The target is an ABC transporter ATP-binding protein from Bacillales.

Target sequence: MNVLEVEQLRIWQAAGGQALVSGSSFAVKQGQCVAIVGESGSGKSLTCKAIMRLNGRSLRQSGRILLGDVDLGELPLQDMRRYRGKRLCMIMQNGMSAFDPSQSVGAFLQSVLQVHYDWPRSQMQESLAVALLSVGLREPLAVLRRYPHELSGGMLQRLMIALAIVLEPDVIIADEPTTALDAVTAYEVVEQFVQLRERAGGAMIFVSHDLGVVRRLADEILVMKDGEIVERGDTKHIFSAARHPYTRYLVSSKEELSRHYTQLMGGRTDAQG

Starting binder: PSLSEFFIKGGYLLEEDYEQMTREEFFKEINEKKEKAAKLGLSKENKEKVNKVFDQYKKDGKEWYDELEAEQ

A model of the two together, with the target as the first chain:
């Protein structure tokens, strides 16, 4: 059953009318991870932001974006507050820019939860502590008292995953969430996304230019080029039998790194896919 | 409202709340947060990381208010 449906999504510049996304249609089912891949400028991040209605004032969009039976595009923009964070959770590129550097990470995360929950502060802290343990952060109360600059990028990303666990969203949108991390840390964070997908019912959109990460996580891949979905298919088909020249280019460009990435992910190098 | 504005820049992107804040109020709040962070006893390297975050927030705010005023 479809949790999210995107129909004929178009995105263009308000000034001059230049098309940036030309009419994209796709769906995400309960328990499914759909990846969007492509080079910089292909439209993948714009698509995620359009679902959240977070593209800037210089952009316009049209099309239908259904979360269950609700068309998000028809909502007054102020009503999107009820959806952002709670129903639609976006996890962006890791780093201090996702946090308020003047607050402890615990204070910041509680402020987000207060938008969505009427819990006492002690309940919010306990829920965060349990979630932090589940993403592998020992001594969660000590971690929550720290400031963003005292934590690694990998720890900051695990905090955002823990927040998503507490919020229990219908859909998780992860936009380049490991791009700023070294390879070992990125591998560890990808494993937390695998667990998050299974725990939260699995409806996820994962945007990345790293096909090794996508191979580990995604059930279906949408390949975007110049604002269009040029190919789609299940993950095995895309990696073994891609038909579009651009898709083949992306897969072959990854060949020299695929053995290294498989070693980091702890998998075997299997030719049968 | 001030928490909602920070959410826009802190990863939750609640941009509509900026419409209730003037350009001057936004930059005053960002500078106040920057001064609060400076009191945390930051190393030279961490000070640079923190300042980079606030510089990005200022850049994003400038672009947003410039676009809002251009739509007048």
């Amino acid at each position: 059953m479809n949790v999210l449906e995107v129909e004929q999504l178009r995105i263009w510049q308000a000034a001059g009318g230049q098309a940036l996304v030309s009419g994209s249609s796709f769906a995400v089912k309960q328990g499914q991870c759909v990846a969007i891949v492509g080079e910089s400028g292909s439209g993948k991040s714009l698509t995620c932001k359009a679902i959240m209605r977070l593209n800037g004032r210089s952009l316009r969009q049209s099309g239908r974006i259904l979360l269950g039976d609700v068309d998000l595009g028809e909502l007054p923009l102020q009503d999107m507050r009820r959806y952002r964070g709670k129903r639609l959770c976006m996890i962006m590129q890791n780093g201090m820019s996702a946090f308020d550097p003047s607050q402890s990470v615990g204070a910041f995360l509680q402020s987000v939860l207060q938008v969505h929950y009427d819990w006492p502060r002690s309940q919010m802290q306990e829920s965060l502590a349990v979630a932090l343990l589940s993403v592998g952060l020992r001594e969660p109360l000590a971690v929550l008292r720290r400031y963003p600059h005292e934590l690694s990028g990998g720890m900051l990303q695990r905090l955002m995953i823990a927040l998503a666990i507490v919020l229990e969203p219908d859909v998780i949108i992860a936009d380049e969430p490991t791009t700023a991390l070294d390879a070992v840390t990125a591998y560890e964070v990808v494993e937390q996304f695998v667990q998050l997908r299974e725990r939260a019912g699995g409806a996820m959109i994962f945007v990345s230019h790293d096909l090794g990460v996508v191979r580990r996580l995604a059930d279906e891949i949408l390949v975007m080029k110049d604002g269009e979905i040029v190919e789609r298919g299940d993950t095995k088909h895309i990696f073994s039998a891609a038909r579009h020249p651009y898709t083949r280019y992306l897969v072959s460009s990854k060949e020299e790194l695929s053995r290294h990435y498989t070693q980091l992910m702890g998998g075997r190098t299997d030719a049968q896919g | 409202p001030s928490l909602s504005e920070f959410f826009i820049k802190g990863g939750y992107l609640l941009e509509e709340d900026y419409e209730q804040m003037t350009r001057e109020e936004f930059f005053k709040e960002i500078n106040e947060k920057k001064e609060k962070a400076a009191k945390l006893g930051l190393s030279k390297e961490n000070k640079e990381k923190v300042n980079k975050v606030f510089d990005q927030y200022k850049k994003d705010g400038k672009e947003w208010y410039d676009e809002l005023e251009a739509e007048q």

All structures and outcomes here are computed predictions rather than measurements, so real binding may differ.

The first candidate carries L14E and E67R. Binder L14 rests against target R84, while E67 grazes target R57 and S58. The pair is predicted to hurt binding. E14 adds a salt bridge to R84, but the binder shifts, bringing its K9 near that same positive charge and breaking its E19 bridge to target R57. Those costs may outweigh the gain, and the starting design remains the current lead.

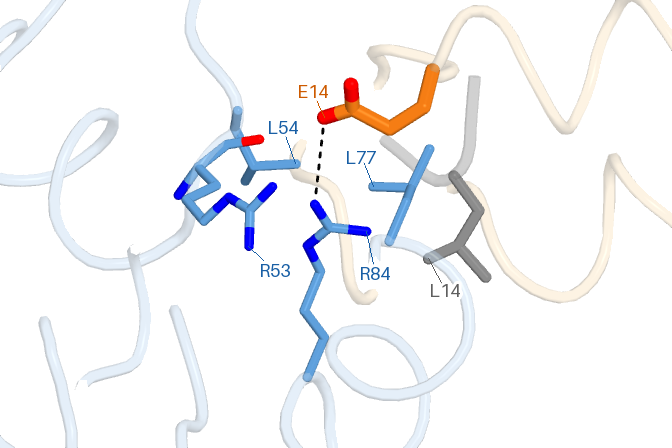
L14E near target R53, L54, L77 and R84, with the old binder overlaid on the new pose (old side chain gray, new orange, target residues blue). These views use one predicted model apiece and draw its polar contacts as dashes; the text counts only contacts that most of the models share.

Next come L3S, L40S and V53I. Binder L3 has no steady partner, L40 lies against target Y147 and H149, and V53 against target M96 and P101. In terms of binding, these edits presumably make the candidate far inferior to the current lead. It cannot be placed reliably, perhaps because serine gives up the leucine's hydrophobic packing.

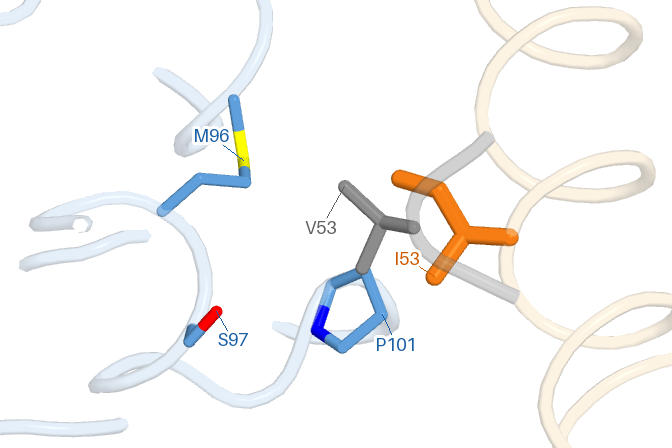
V53I beside target M96, S97 and P101.

S4V, K33E and Y57V replace a serine without steady contacts, a lysine paired with target D100, and a tyrosine hydrogen-bonded to the target backbone at S97 and F99. When they are introduced, the modelled complex is much weaker, and its geometry is uncertain. Glutamate would plausibly repel D100, and a valine side chain cannot donate hydrogen bonds.

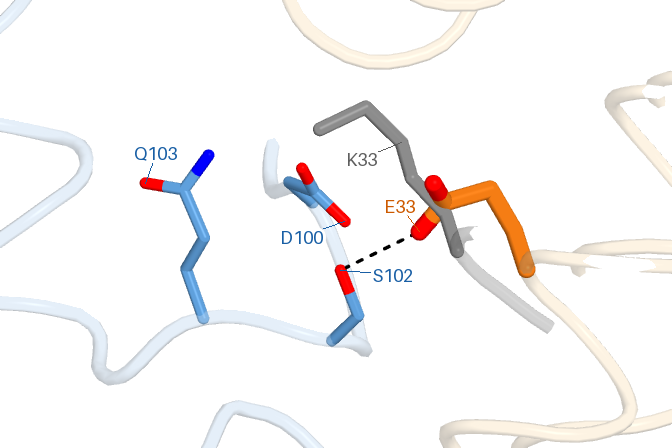
K33E with target D100, S102 and Q103.

Another candidate combines F6K, V53N and E71A. Binder F6 brushes target F108, V53 covers target M96 and P101, and E71 pairs with target R57. The edits leave a far weaker predicted binder, with no dependable placement. Polar groups on hydrophobic surfaces and a lost salt bridge could each contribute.

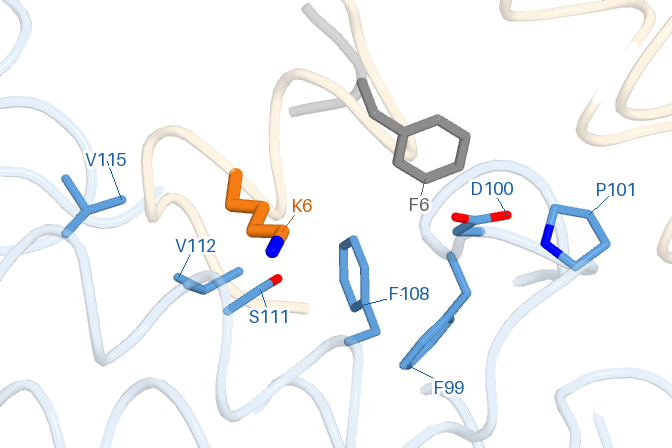
F6K overlaid on the earlier pose, near target F99, F108, V112 and V115.

D17N, L40M and V53A alter the binder's salt bridge to target R81 and its packing against target Y147, H149, M96 and P101. This variant is one to drop, as it is expected to bind far worse. No clear binding mode emerges. Asparagine lacks the charge, and alanine may be too small to replace the valine.

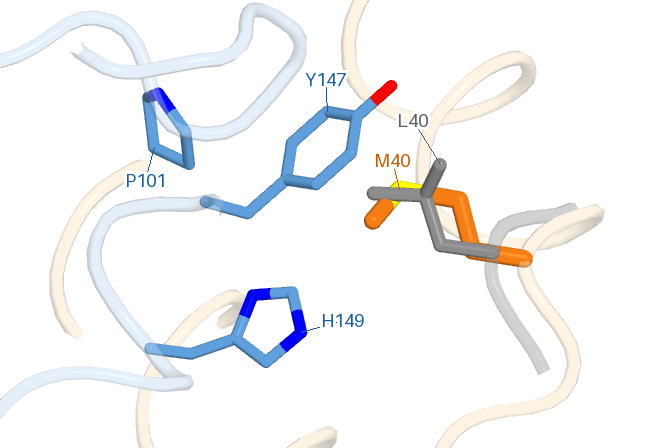
L40M beside target P101, Y147 and H149.

Let's talk about G11E, Y12L and F54M. Binder G11 skims target M90 and M92, Y12 sits on target G85, and F54 meets target P101. Together the edits hurt predicted binding badly, leaving the pose unresolved. There may be no room for glutamate at 11, and two aromatic contacts are replaced at once.

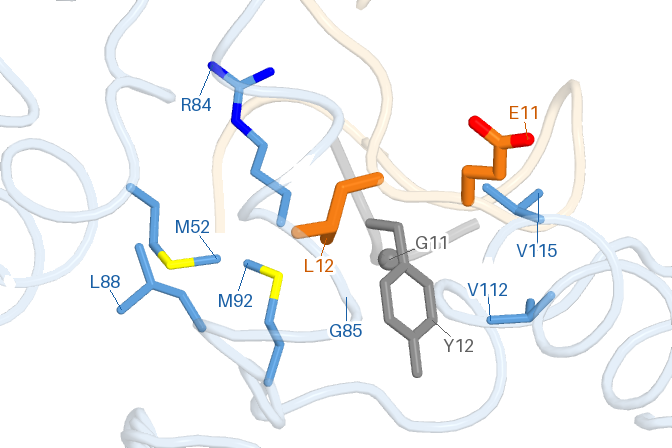
Y12L and G11E near target M52, R84, G85 and M92.

K36H and L68S change a helix 3 lysine lying against target S102 and a helix 4 leucine just reaching target R57. For binding, the result is presumably far inferior to the current lead. No trustworthy pose is found, and such modest contacts do not explain so large a loss.

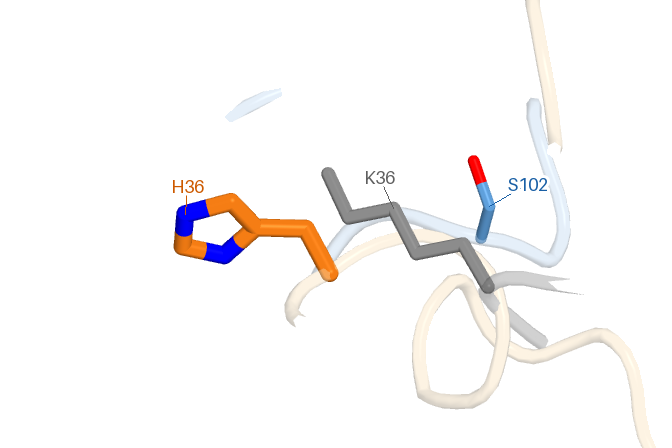
K36H overlaid on the earlier pose, beside target S102.

The next candidate has F6R, L13D and K33R. Binder F6 lightly touches target F108, L13 makes a backbone hydrogen bond with target R84, and K33 both packs and pairs with target D100. With these edits in, the computed complex is weaker. D13 forms a salt bridge to R84, but R6 finds no steady partner, R33 keeps only the charge pairing, and binder L14 slips off R84. Lost packing is a plausible cause.

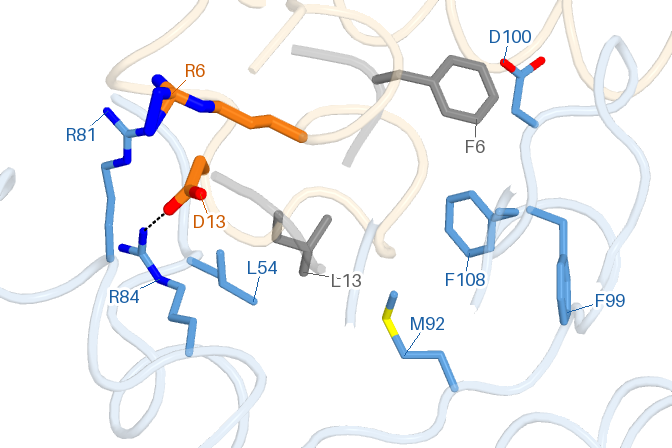
F6R and L13D with target R81, R84, F99 and F108.

L14Q, E19Q and K36N replace residues contacting target R84, R57 and S102, respectively. They leave the design a weaker binder in the prediction. Q14 hydrogen-bonds to the target backbone at R53 and L54, but Q19 loses the salt bridge and N36 hardly reaches S102. The shifted pose also puts binder K9 near target R84, which probably adds repulsion.

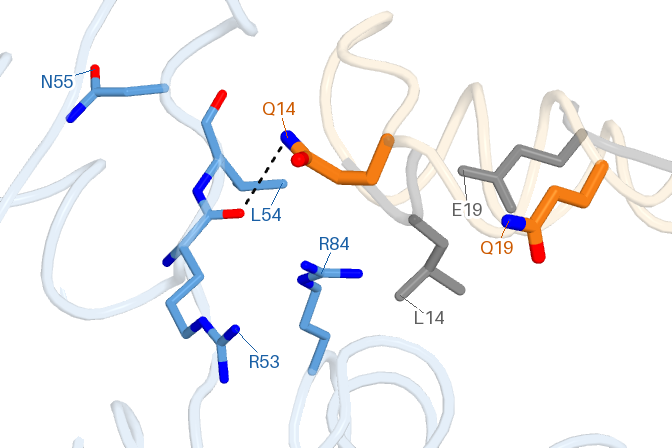
L14Q and E19Q near target R53, L54, N55 and R84, with the old binder overlaid on the new pose.

Now take F7Y and Y57R. Binder F7 grazes target F108, and Y57 bonds to the target backbone at S97 and F99. This variant is a keeper, predicted to bind better, and becomes the current lead. The binder's new R57 keeps both backbone bonds, while Y7 has no steady contact. Arginine suits backbone carbonyls and may be responsible, though the pose also shifts and neither edit is tested alone.

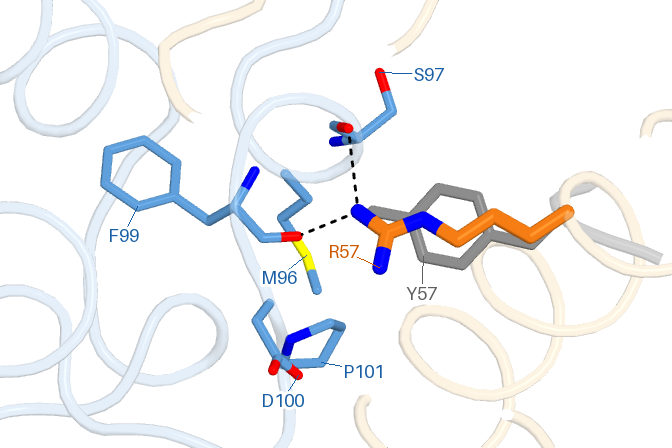
Y57R with target M96, S97, F99, D100 and P101.

Consider L13F, L40I and E67F on this background. Binder L13 now touches target V115, L40 sits against target Y147 and H149, and E67 leans on target R57. The set is expected to hurt binding severely. With no reliable pose the cause is unclear, although branched isoleucine may fit poorly where leucine did.

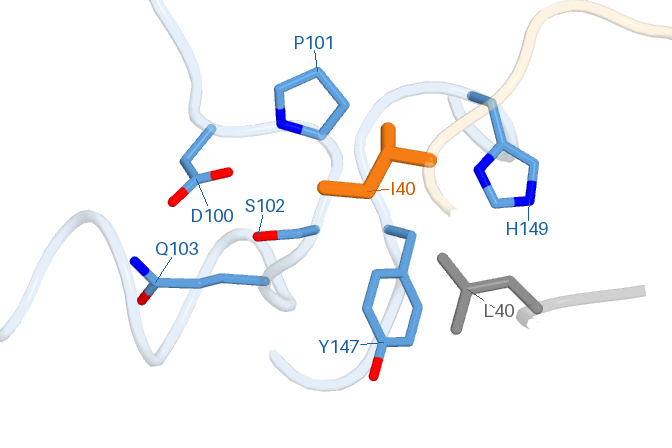
L40I overlaid on the earlier pose, near target P101, S102, Y147 and H149.

K9F, L42M and L68F follow. Binder K9 lies along target M92, L42 meets target H149, and L68 brushes target R57. In binding terms, this candidate is presumably superior, and it takes over as the current lead. F9 nestles against target M52, R84 and G85, and binder Y12 moves to hydrogen-bond with target K49 and contact target M92. M42 and F68 keep the old contacts, so the likeliest explanation is the ring replacing a positive charge near R84.

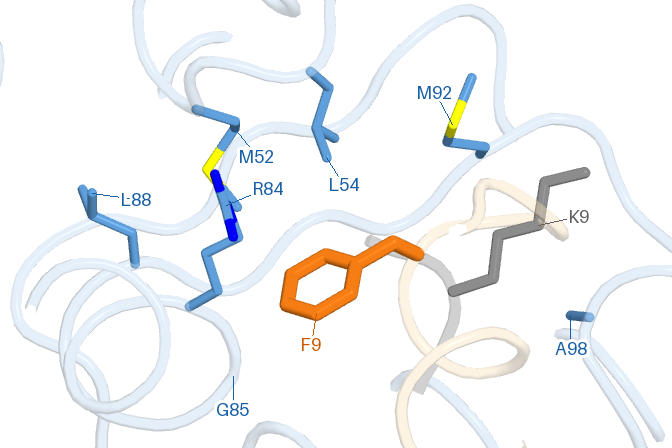
K9F among target M52, L54, R84, G85 and M92.

K36N and K49Y replace two binder lysines that rest on target S102 and M96. Once they are introduced, the predicted complex is much weaker. Y49 keeps M96 and gains a hydrogen bond to target N94, but N36 nearly loses S102 and binder V53 leaves target S97. Every candidate that edits K36 has fared worse, hinting that its reach matters, though it never changes alone.

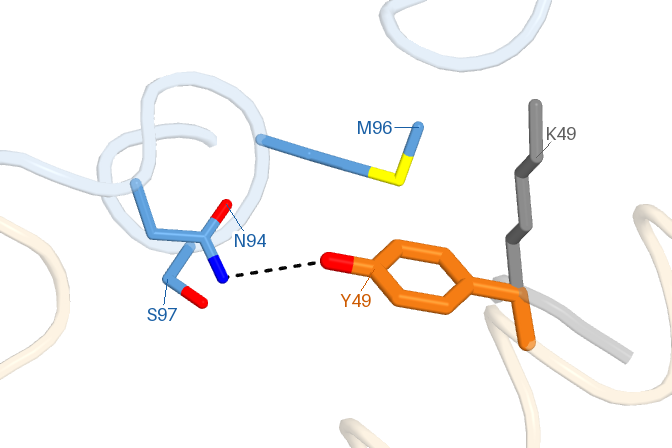
K49Y beside target N94, M96 and S97.

Next are S4L, L13D and E16Y. Binder S4 skims target Q103, F108 and S111, L13 now lacks a steady partner, and E16 bridges target R81 and R84. The edits leave a predicted binder about as good as the current lead, and are not kept. D13 pairs with R84, Y16 retains only packing against R81, and L4 makes no steady contact. One acid may be standing in for the other.

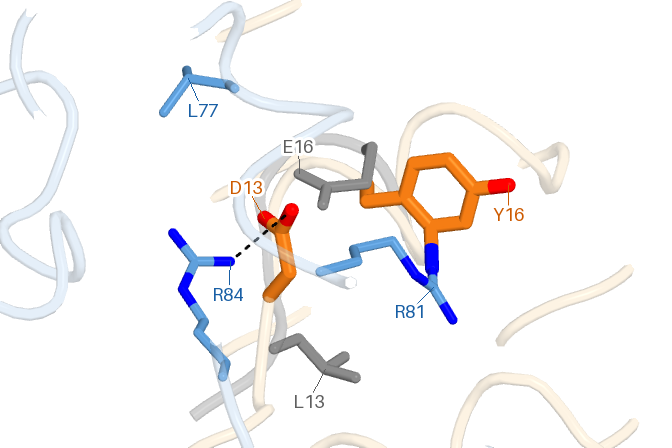
E16Y and L13D with target L77, R81 and R84.

A37M and M42Y enlarge binder residues touching target S102 and H149. This variant is dropped, with far worse computed binding. M37 reaches target P101, S102 and Y147, and Y42 stays on H149, but binder K33, K36 and L40 lose their packing against target D100, S102 and Y147, respectively. The extra bulk seems to displace its neighbours.

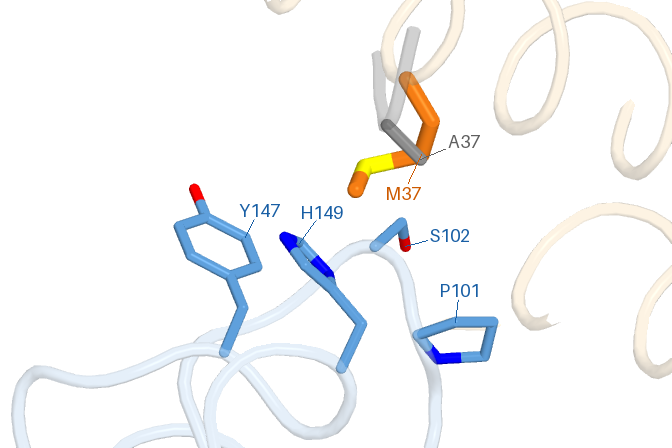
A37M among target P101, S102, Y147 and H149.

Let's turn to I8Y, L13D and D17I. Binder I8 contacts target V112 and L163, L13 has no steady partner, and D17 pairs with target R81. The combination is predicted to help binding and becomes the current lead. Y8 lies against target M160 and L163 and hydrogen-bonds to the backbone of target M90. D13 touches target G56, I17 loses the salt bridge, and binder Y7 and L14 gain packing against target P101 and L54. Tyrosine's mix of ring and hydrogen bond probably drives the gain, though it is not isolated.

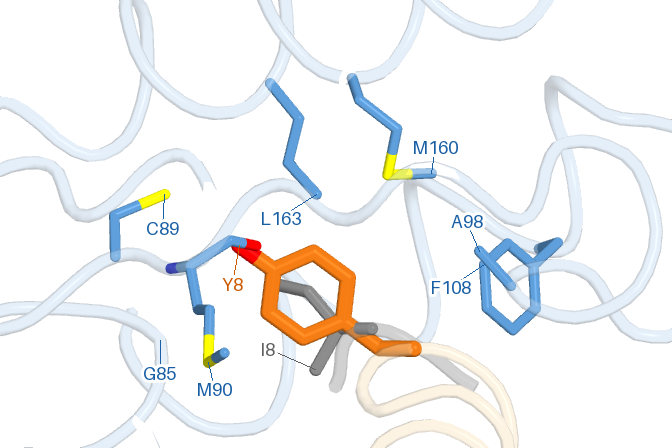
I8Y among target C89, M90, F108, M160 and L163.

That candidate is the best overall, and is predicted to bind far better than the start. It carries F7Y, I8Y, K9F, L13D, D17I, L42M, Y57R and L68F.

Final binder: PSLSEFYYFGGYDLEEIYEQMTREEFFKEINEKKEKAAKLGMSKENKEKVNKVFDQRKKDGKEWYDEFEAEQ

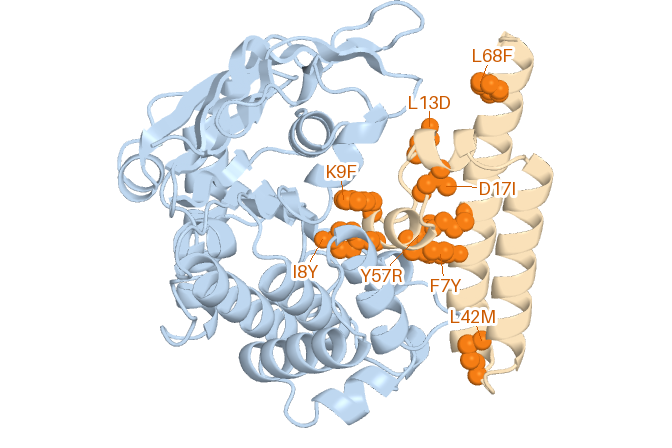
The final complex, with the target pale blue, the binder pale orange and side chains that differ from the start as orange spheres.

The predictions favor aromatic residues in and just after binder helix 1: Y7 against target F99, P101 and F108, Y8 reaching target M90, M160 and L163, F9 on target M52, L54 and R84, and Y12 bonding to target K49. Acids at binder 5, 16 and 71 complement target R81, R84 and R57, although adding a salt bridge does not reliably help, and the one from binder 17 appears dispensable.

Around target M96 to S102, they favor hydrophobic V50, V53 and F54 on the binder, a long hydrogen-bond donor at 57, lysines at 33 and 36, and a small residue at 37. Binder L40 and a leucine or methionine at 42 cover the patch formed by target Y147 and H149.

Because the edits always come in groups, these preferences are inferences. On that footing, the predictions argue against an acid facing target D100, a lysine near target R84, a positive charge at binder 6 and extra bulk at binder 37 and 42. They also favor leaving binder L40 and V53 alone, since every candidate that changes either, however conservatively, is expected to bind far worse.